Side-chain edits in a nanobody designed against ribosomal protein mL53

The starting design was a nanobody (VHH) modelled against large ribosomal subunit protein mL53 from Clupeocephala, where it sat over a loop and the neighbouring helix and strand. Every structure and every effect on binding described here was computed, not measured.

Target sequence: MAASRGAVVLKTVKKIIVQFCPFESNVRSTREFLIVVGSEKARATNMNCEVITEVKHDRSEPTIDITFLDGERLLMKGSKLTTQELLSALQTRCSAKDPQAKAGDKK

Starting nanobody: QLQLVESGGGLVQAGGSLRLSCTASGSTAVMGWFRQGPGKEREFVASIDVRTGKTYYVDSVKGRFTISRDNAKNTLYLQMNSLKSEDTAVYYCAAVSADDDDGPAHWGKGTRVTVSS

Residues were numbered sequentially along each chain, without an antibody scheme. The target's loop residue Phe23 lay among the nanobody's Val30, Phe34, Ser47, Ala94, Val96 and Ala105. Nearby, nanobody Phe44 met target His57, and nanobody Tyr56 rested on target Val55. Along the target helix, Ile35 touched the nanobody's Arg51, and Arg28 touched Asp101 and Asp102 of its third binding loop, CDR3. Asp101 formed a salt bridge with that arginine but also lay near the target's negatively charged Glu32. All edits were made in the nanobody, each on the current lead, the best design up to that point.

1. Tyr56→Asn, in the strand following CDR2, came out about level with the starting design in the prediction. The smaller amide still lay against target Val55, suggesting that this contact did not require an aromatic ring. The starting design remained the current lead.

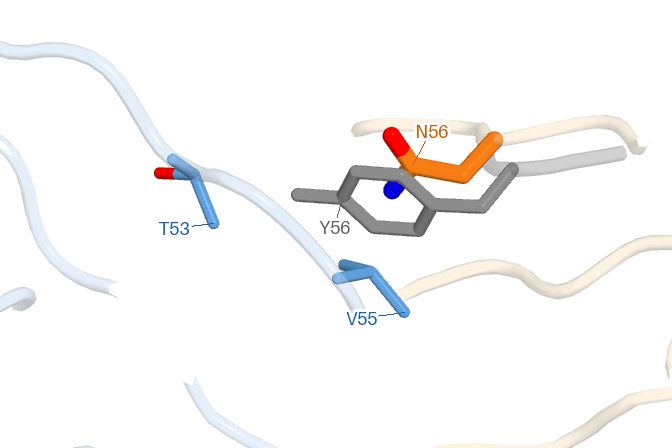
Tyr56→Asn beside target Thr53 and Val55, with the old side chain gray, the new one orange and target residues blue. Here and below, any dashes link polar atoms that lie close in one sampled model; the text goes by what most predictions agree on, which may be fewer bonds.

2. Tyr56→Phe left the prediction essentially unchanged. Without its hydroxyl, the ring kept target Val55 and also touched Thr53 on the same strand. The added contact brought no evident advantage, and tyrosine was retained.

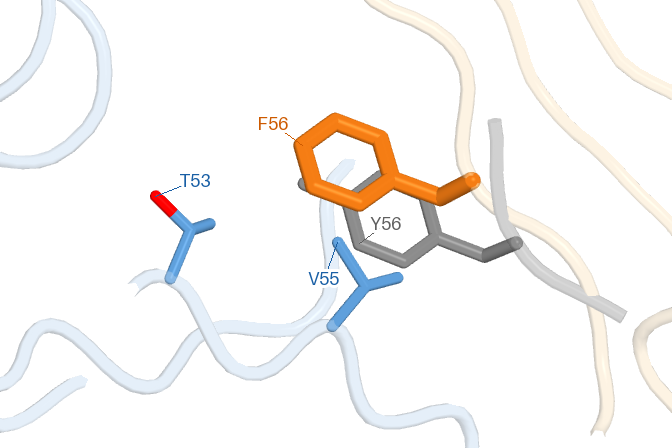
Tyr56→Phe with target Thr53 and Val55.

3. With Val30→Tyr in CDR1, the variant came out ahead in the prediction. Valine had touched target Pro22 and Phe23; tyrosine kept both and reached target Phe20 and Arg31. The larger ring probably covered more of this largely nonpolar patch. Elsewhere, target His57 gained a hydrogen bond from nanobody Ser47 and a contact with nanobody Tyr56. This variant became the current lead.

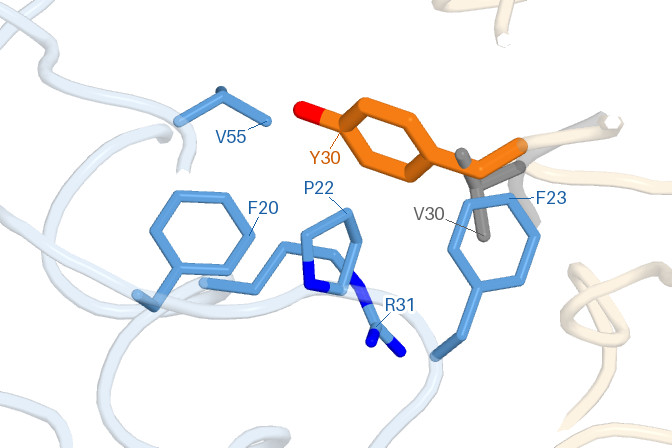
Val30→Tyr among target Phe20, Pro22, Phe23, Arg31 and Val55.

4. Gly32→Met, in the strand after CDR1, fell far behind in the prediction and was dropped. Glycine had only grazed target Phe23, and with methionine the nanobody could not be placed reliably on the target. A long side chain may have occupied space that Phe23 needed.

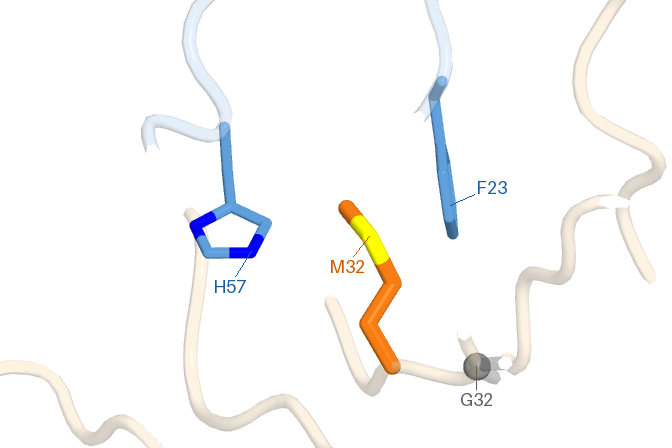
Gly32→Met near target Phe23 and His57.

5. The paired CDR3 edits Asp101→Ser and Gly103→Ser came out ahead in the prediction. In the current lead, Asp101 had made a backbone hydrogen bond to target Arg28; Ser101 instead hydrogen-bonded to target Glu32. Position 103 had no persistent target contact before or after. The nanobody also gained contacts from Tyr30 to target Val55 and from Val96 to target Pro22, plus a backbone hydrogen bond from Ser97 to target Arg31. Removing a negative charge near Glu32 plausibly helped, but neither edit was tested alone. Both were carried forward.

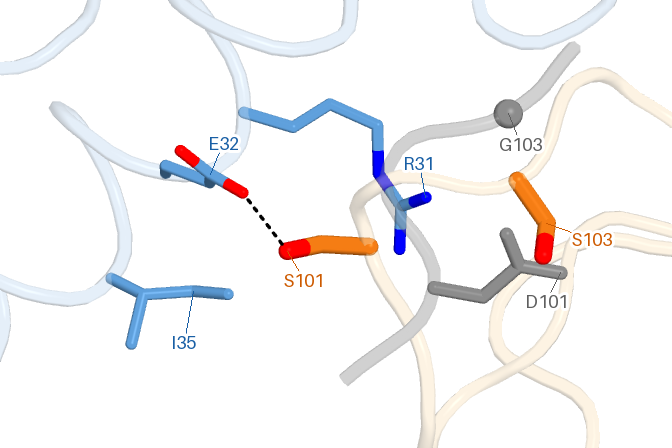
Asp101→Ser and Gly103→Ser with target Arg31, Glu32 and Ile35, the old nanobody laid onto the new pose.

6. Ala29→Ser in CDR1 put the variant behind the current lead in the prediction. Alanine had brushed target Arg31, whereas serine held no lasting contact, and nanobody Ser97 lost its backbone hydrogen bond to that arginine. The polar hydroxyl may have unsettled the local arrangement of the loops. Alanine stayed.

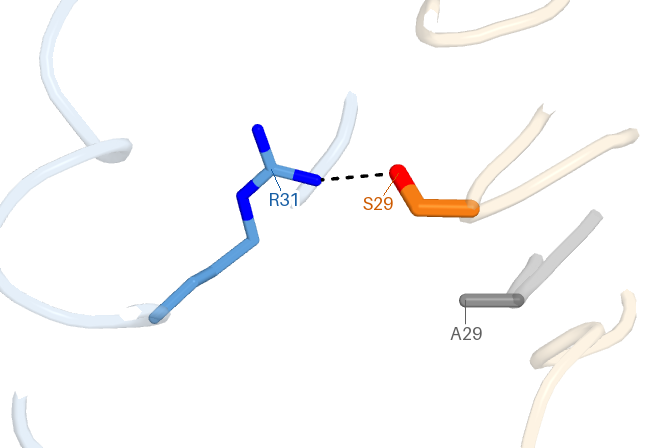
Ala29→Ser beside target Arg31.

7. The prediction placed Ser47→Gly, at the base of CDR2, far behind. Serine had lain against target Phe23 and His57 and hydrogen-bonded to the histidine, while the glycine variant yielded no dependable model of the complex. Loss of the hydroxyl, perhaps with added backbone flexibility, was a likely cause. The edit was discarded.

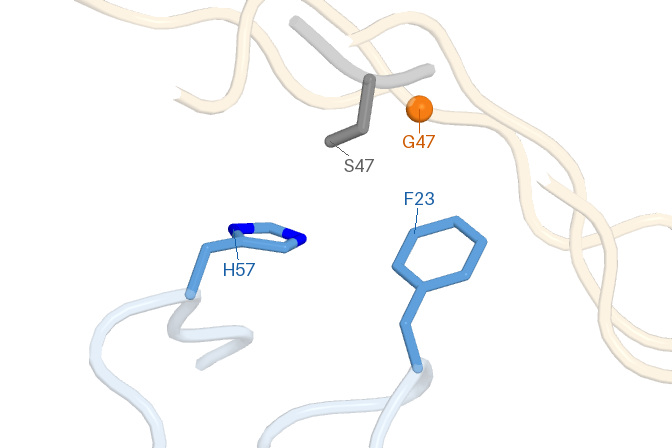
Ser47→Gly with target Phe23 and His57.

8. Ser47→Trp, combined with Asp102→Glu in CDR3, came out far behind in the prediction and was not kept. The current lead had Ser47 against target Phe23 and His57, and Asp102 in a salt bridge with target Arg28. The variant's placement was too uncertain to assign contacts. Tryptophan could have crowded a site suited to serine, and the longer glutamate could have shifted the salt bridge, but their effects could not be separated.

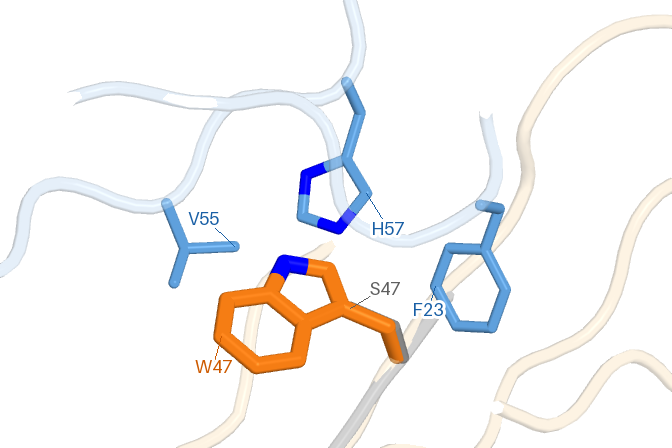
Ser47→Trp with target Phe23, Val55 and His57, the variant laid onto the earlier design's pose.

9. Val96→Tyr, early in CDR3, trailed far behind in the prediction. Valine had nestled against target Pro22 and Phe23. Tyrosine kept Pro22, reached target Val27 and Arg31 and hydrogen-bonded to the arginine, but left Phe23. The bond between nanobody Ser101 and target Glu32 also disappeared. The new contacts apparently could not repay these losses, and valine was retained.

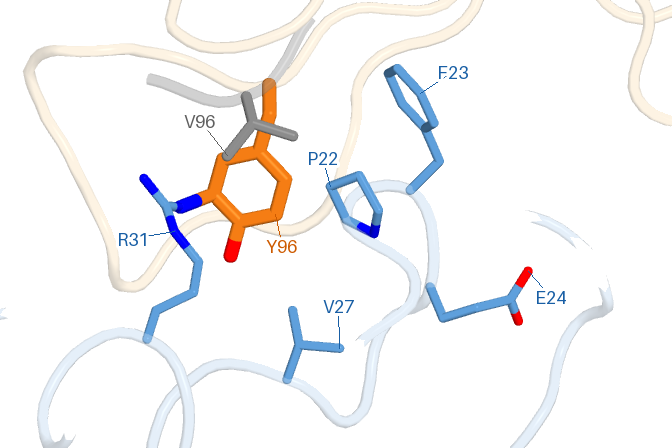
Val96→Tyr among target Pro22, Phe23, Glu24, Val27 and Arg31.

10. With Val96→Trp, the variant likewise finished far behind in the prediction and was set aside. The indole touched target Phe20, Pro22 and Arg31 but lacked valine's contact with Phe23. Target Glu32 lost its hydrogen bond from nanobody Ser101 and now lay near the like charge of nanobody Asp102. A larger nonpolar surface seemed no substitute for a compact fit.

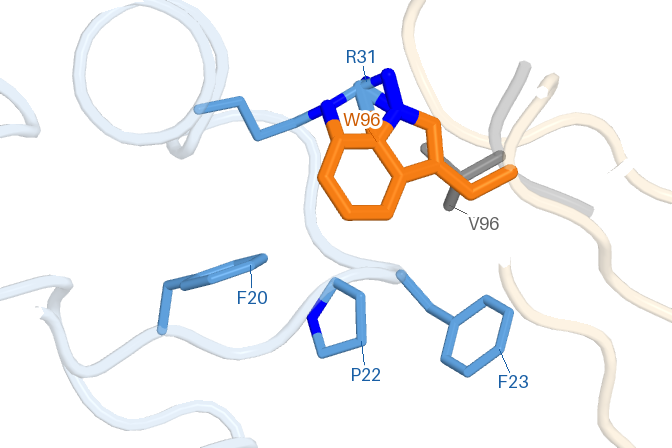
Val96→Trp among target Phe20, Pro22, Phe23 and Arg31.

11. Tyr30→Ile in CDR1 and Ala105→Phe late in CDR3 together came out far behind in the prediction. Tyr30 had spanned target Phe20, Pro22, Phe23 and Val55, and Ala105 had adjoined Phe23. No trustworthy arrangement emerged for the variant. Isoleucine may have covered too little, or phenylalanine may have taken too much room; the pairing left this unresolved. Neither edit was adopted.

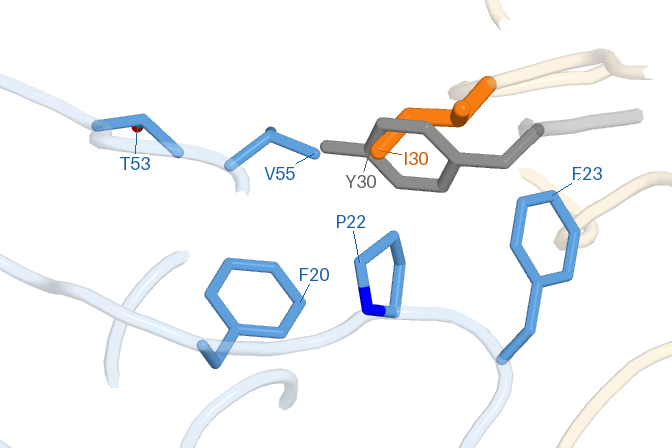
Tyr30→Ile with target Phe20, Pro22, Phe23, Thr53 and Val55.

12. Tyr56→Ser ran about even with the current lead in the prediction. Tyrosine had rested on target Val55 and His57, whereas serine only skimmed His57, and nanobody Ser47 no longer packed against that histidine. Together with the asparagine and phenylalanine variants, this suggested that packing from position 56 contributed little. The current lead was unchanged.

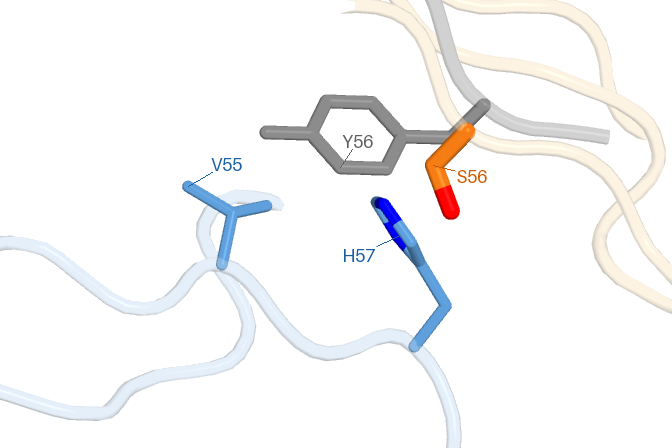
Tyr56→Ser beside target Val55 and His57.

13. Combining Tyr56→His with Ala94→Phe, at the base of CDR3, sent the variant far behind in the prediction. Tyr56 had met target Val55 and His57, and Ala94 target Phe23, but the new complex could not be modelled with confidence. Given the earlier tolerance at position 56, crowding of Phe23 by the new phenyl ring was plausible, although no variant isolated it. Both edits were dropped.

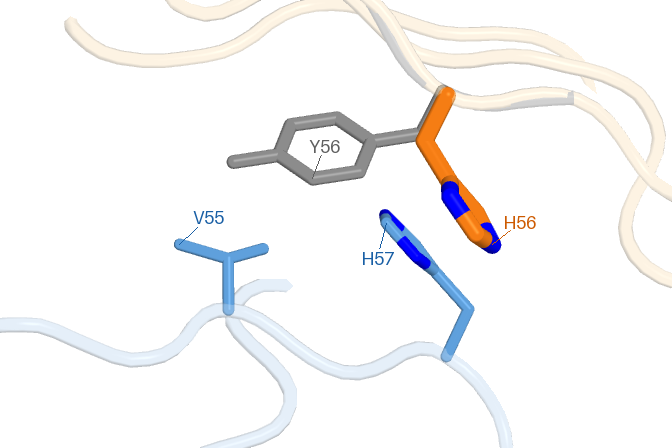
Tyr56→His with target Val55 and His57, the variant laid onto the earlier design's pose.

14. Val96→Gln came out far behind in the prediction. Glutamine exchanged valine's packing against target Pro22 and Phe23 for a hydrogen bond to the backbone of target Glu24, and nanobody Tyr30 lost target Val55. Every replacement tried here, aromatic or polar, had given up Phe23, which suggested that this contact mattered. Valine again stayed.

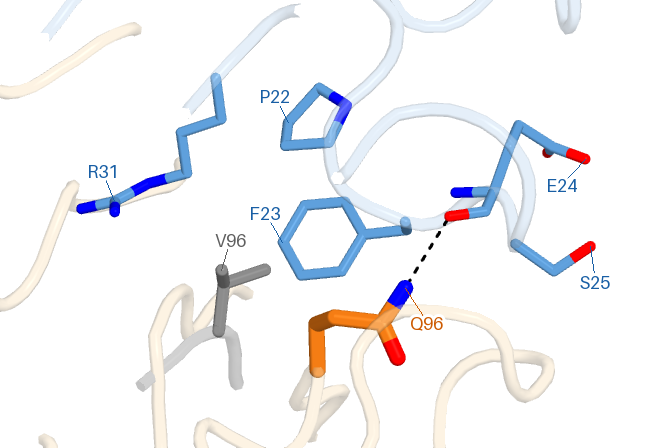
Val96→Gln among target Pro22, Phe23, Glu24, Ser25 and Arg31.

15. Asp100→Pro, in the middle of CDR3, moved the variant far ahead in the prediction. Aspartate had made no stable target contact, whereas proline lay against Arg31, Glu32 and Ile35 of the target helix. Nanobody Pro104 also gained a contact with target Ser25. The advance came although Ser101 lost its hydrogen bond to target Glu32, and Asp102 its packing and salt bridge with target Arg28. Proline probably supplied nonpolar surface, stiffened the loop and reduced the negative charge near Glu32. This variant became the current lead.

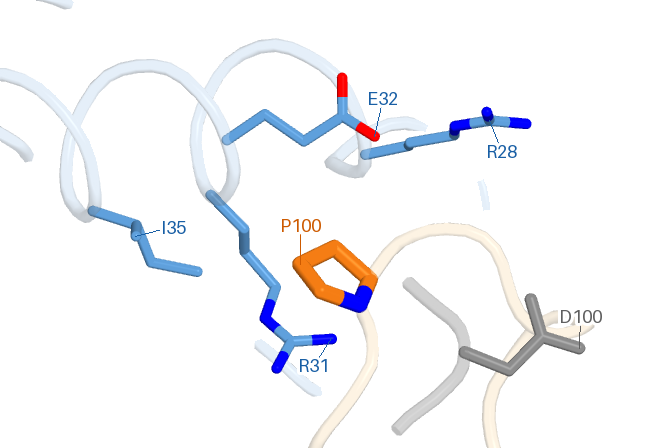
Asp100→Pro with target Arg28, Arg31, Glu32 and Ile35, the old nanobody laid onto the new pose.

16. Ser97→Asp in CDR3 made no appreciable difference to the prediction and was not carried forward. Both residues formed the backbone hydrogen bond to target Arg31, an interaction that presumably depended little on the side chain.

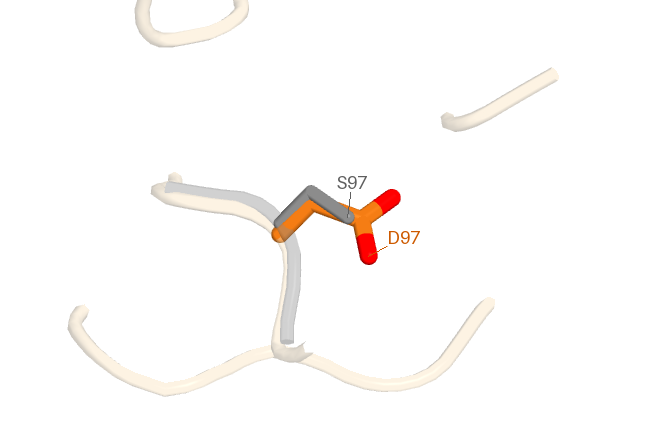
Ser97→Asp, with no target residue close enough to be drawn.

17. Ala94→Val came out roughly level in the prediction. Like alanine, valine touched target Phe23, so the site appeared to accept a modest increase in nonpolar bulk without benefiting from it. Alanine was retained.

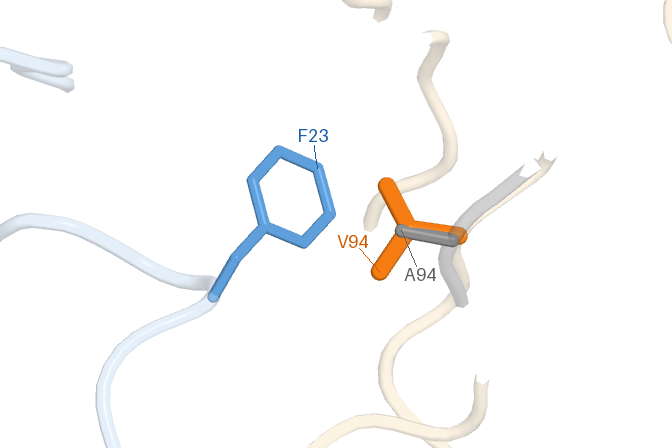
Ala94→Val beside target Phe23.

The best design overall was variant 15, which carried Val30→Tyr, Asp100→Pro, Asp101→Ser and Gly103→Ser. It came out far ahead of the starting design in the prediction, with a confidently modelled interface.

Final nanobody: QLQLVESGGGLVQAGGSLRLSCTASGSTAYMGWFRQGPGKEREFVASIDVRTGKTYYVDSVKGRFTISRDNAKNTLYLQMNSLKSEDTAVYYCAAVSADPSDSPAHWGKGTRVTVSS

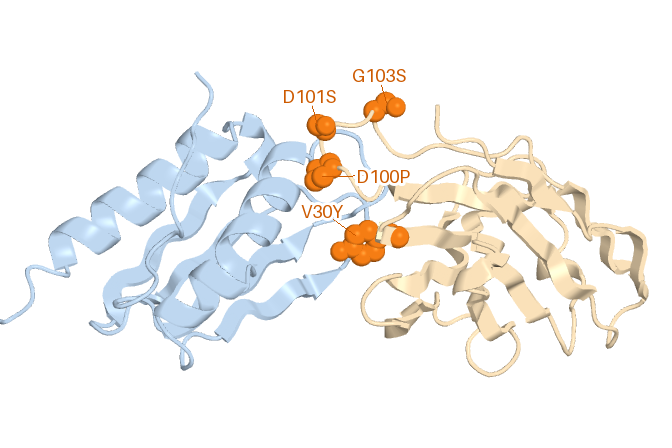
The whole final complex, with the target pale blue, the nanobody pale orange and side chains that differ from the start as orange spheres.

The predictions favored a binder that enclosed target Phe23 with aromatic residues at positions 30 and 34 and compact ones at 47, 94, 96 and 105. Tyrosine was preferred to valine at 30, where it extended to target Phe20 and Val55. Valine suited 96, and either alanine or valine suited 94. Serine at 47 supplied a hydrogen bond to target His57, which nanobody Phe44 also touched, although Phe34 and Phe44 were never varied. Against the target helix, the predictions favored a less acidic CDR3, with proline at 100 and the jointly tested serines at 101 and 103. Positions 56 and 97 tolerated each single edit tried.

The edits to avoid, by the same predictions, were methionine at 32, glycine at 47, large aromatics or glutamine at 96 and, less severely, serine at 29. Large aromatics at 47, 94 and 105 were also suspect, though each was tested only alongside another edit. Overall, the modelled target rewarded a close, uncrowded fit around Phe23 and nonpolar packing on the adjacent helix, and new hydrogen bonds did not compensate for losing that fit.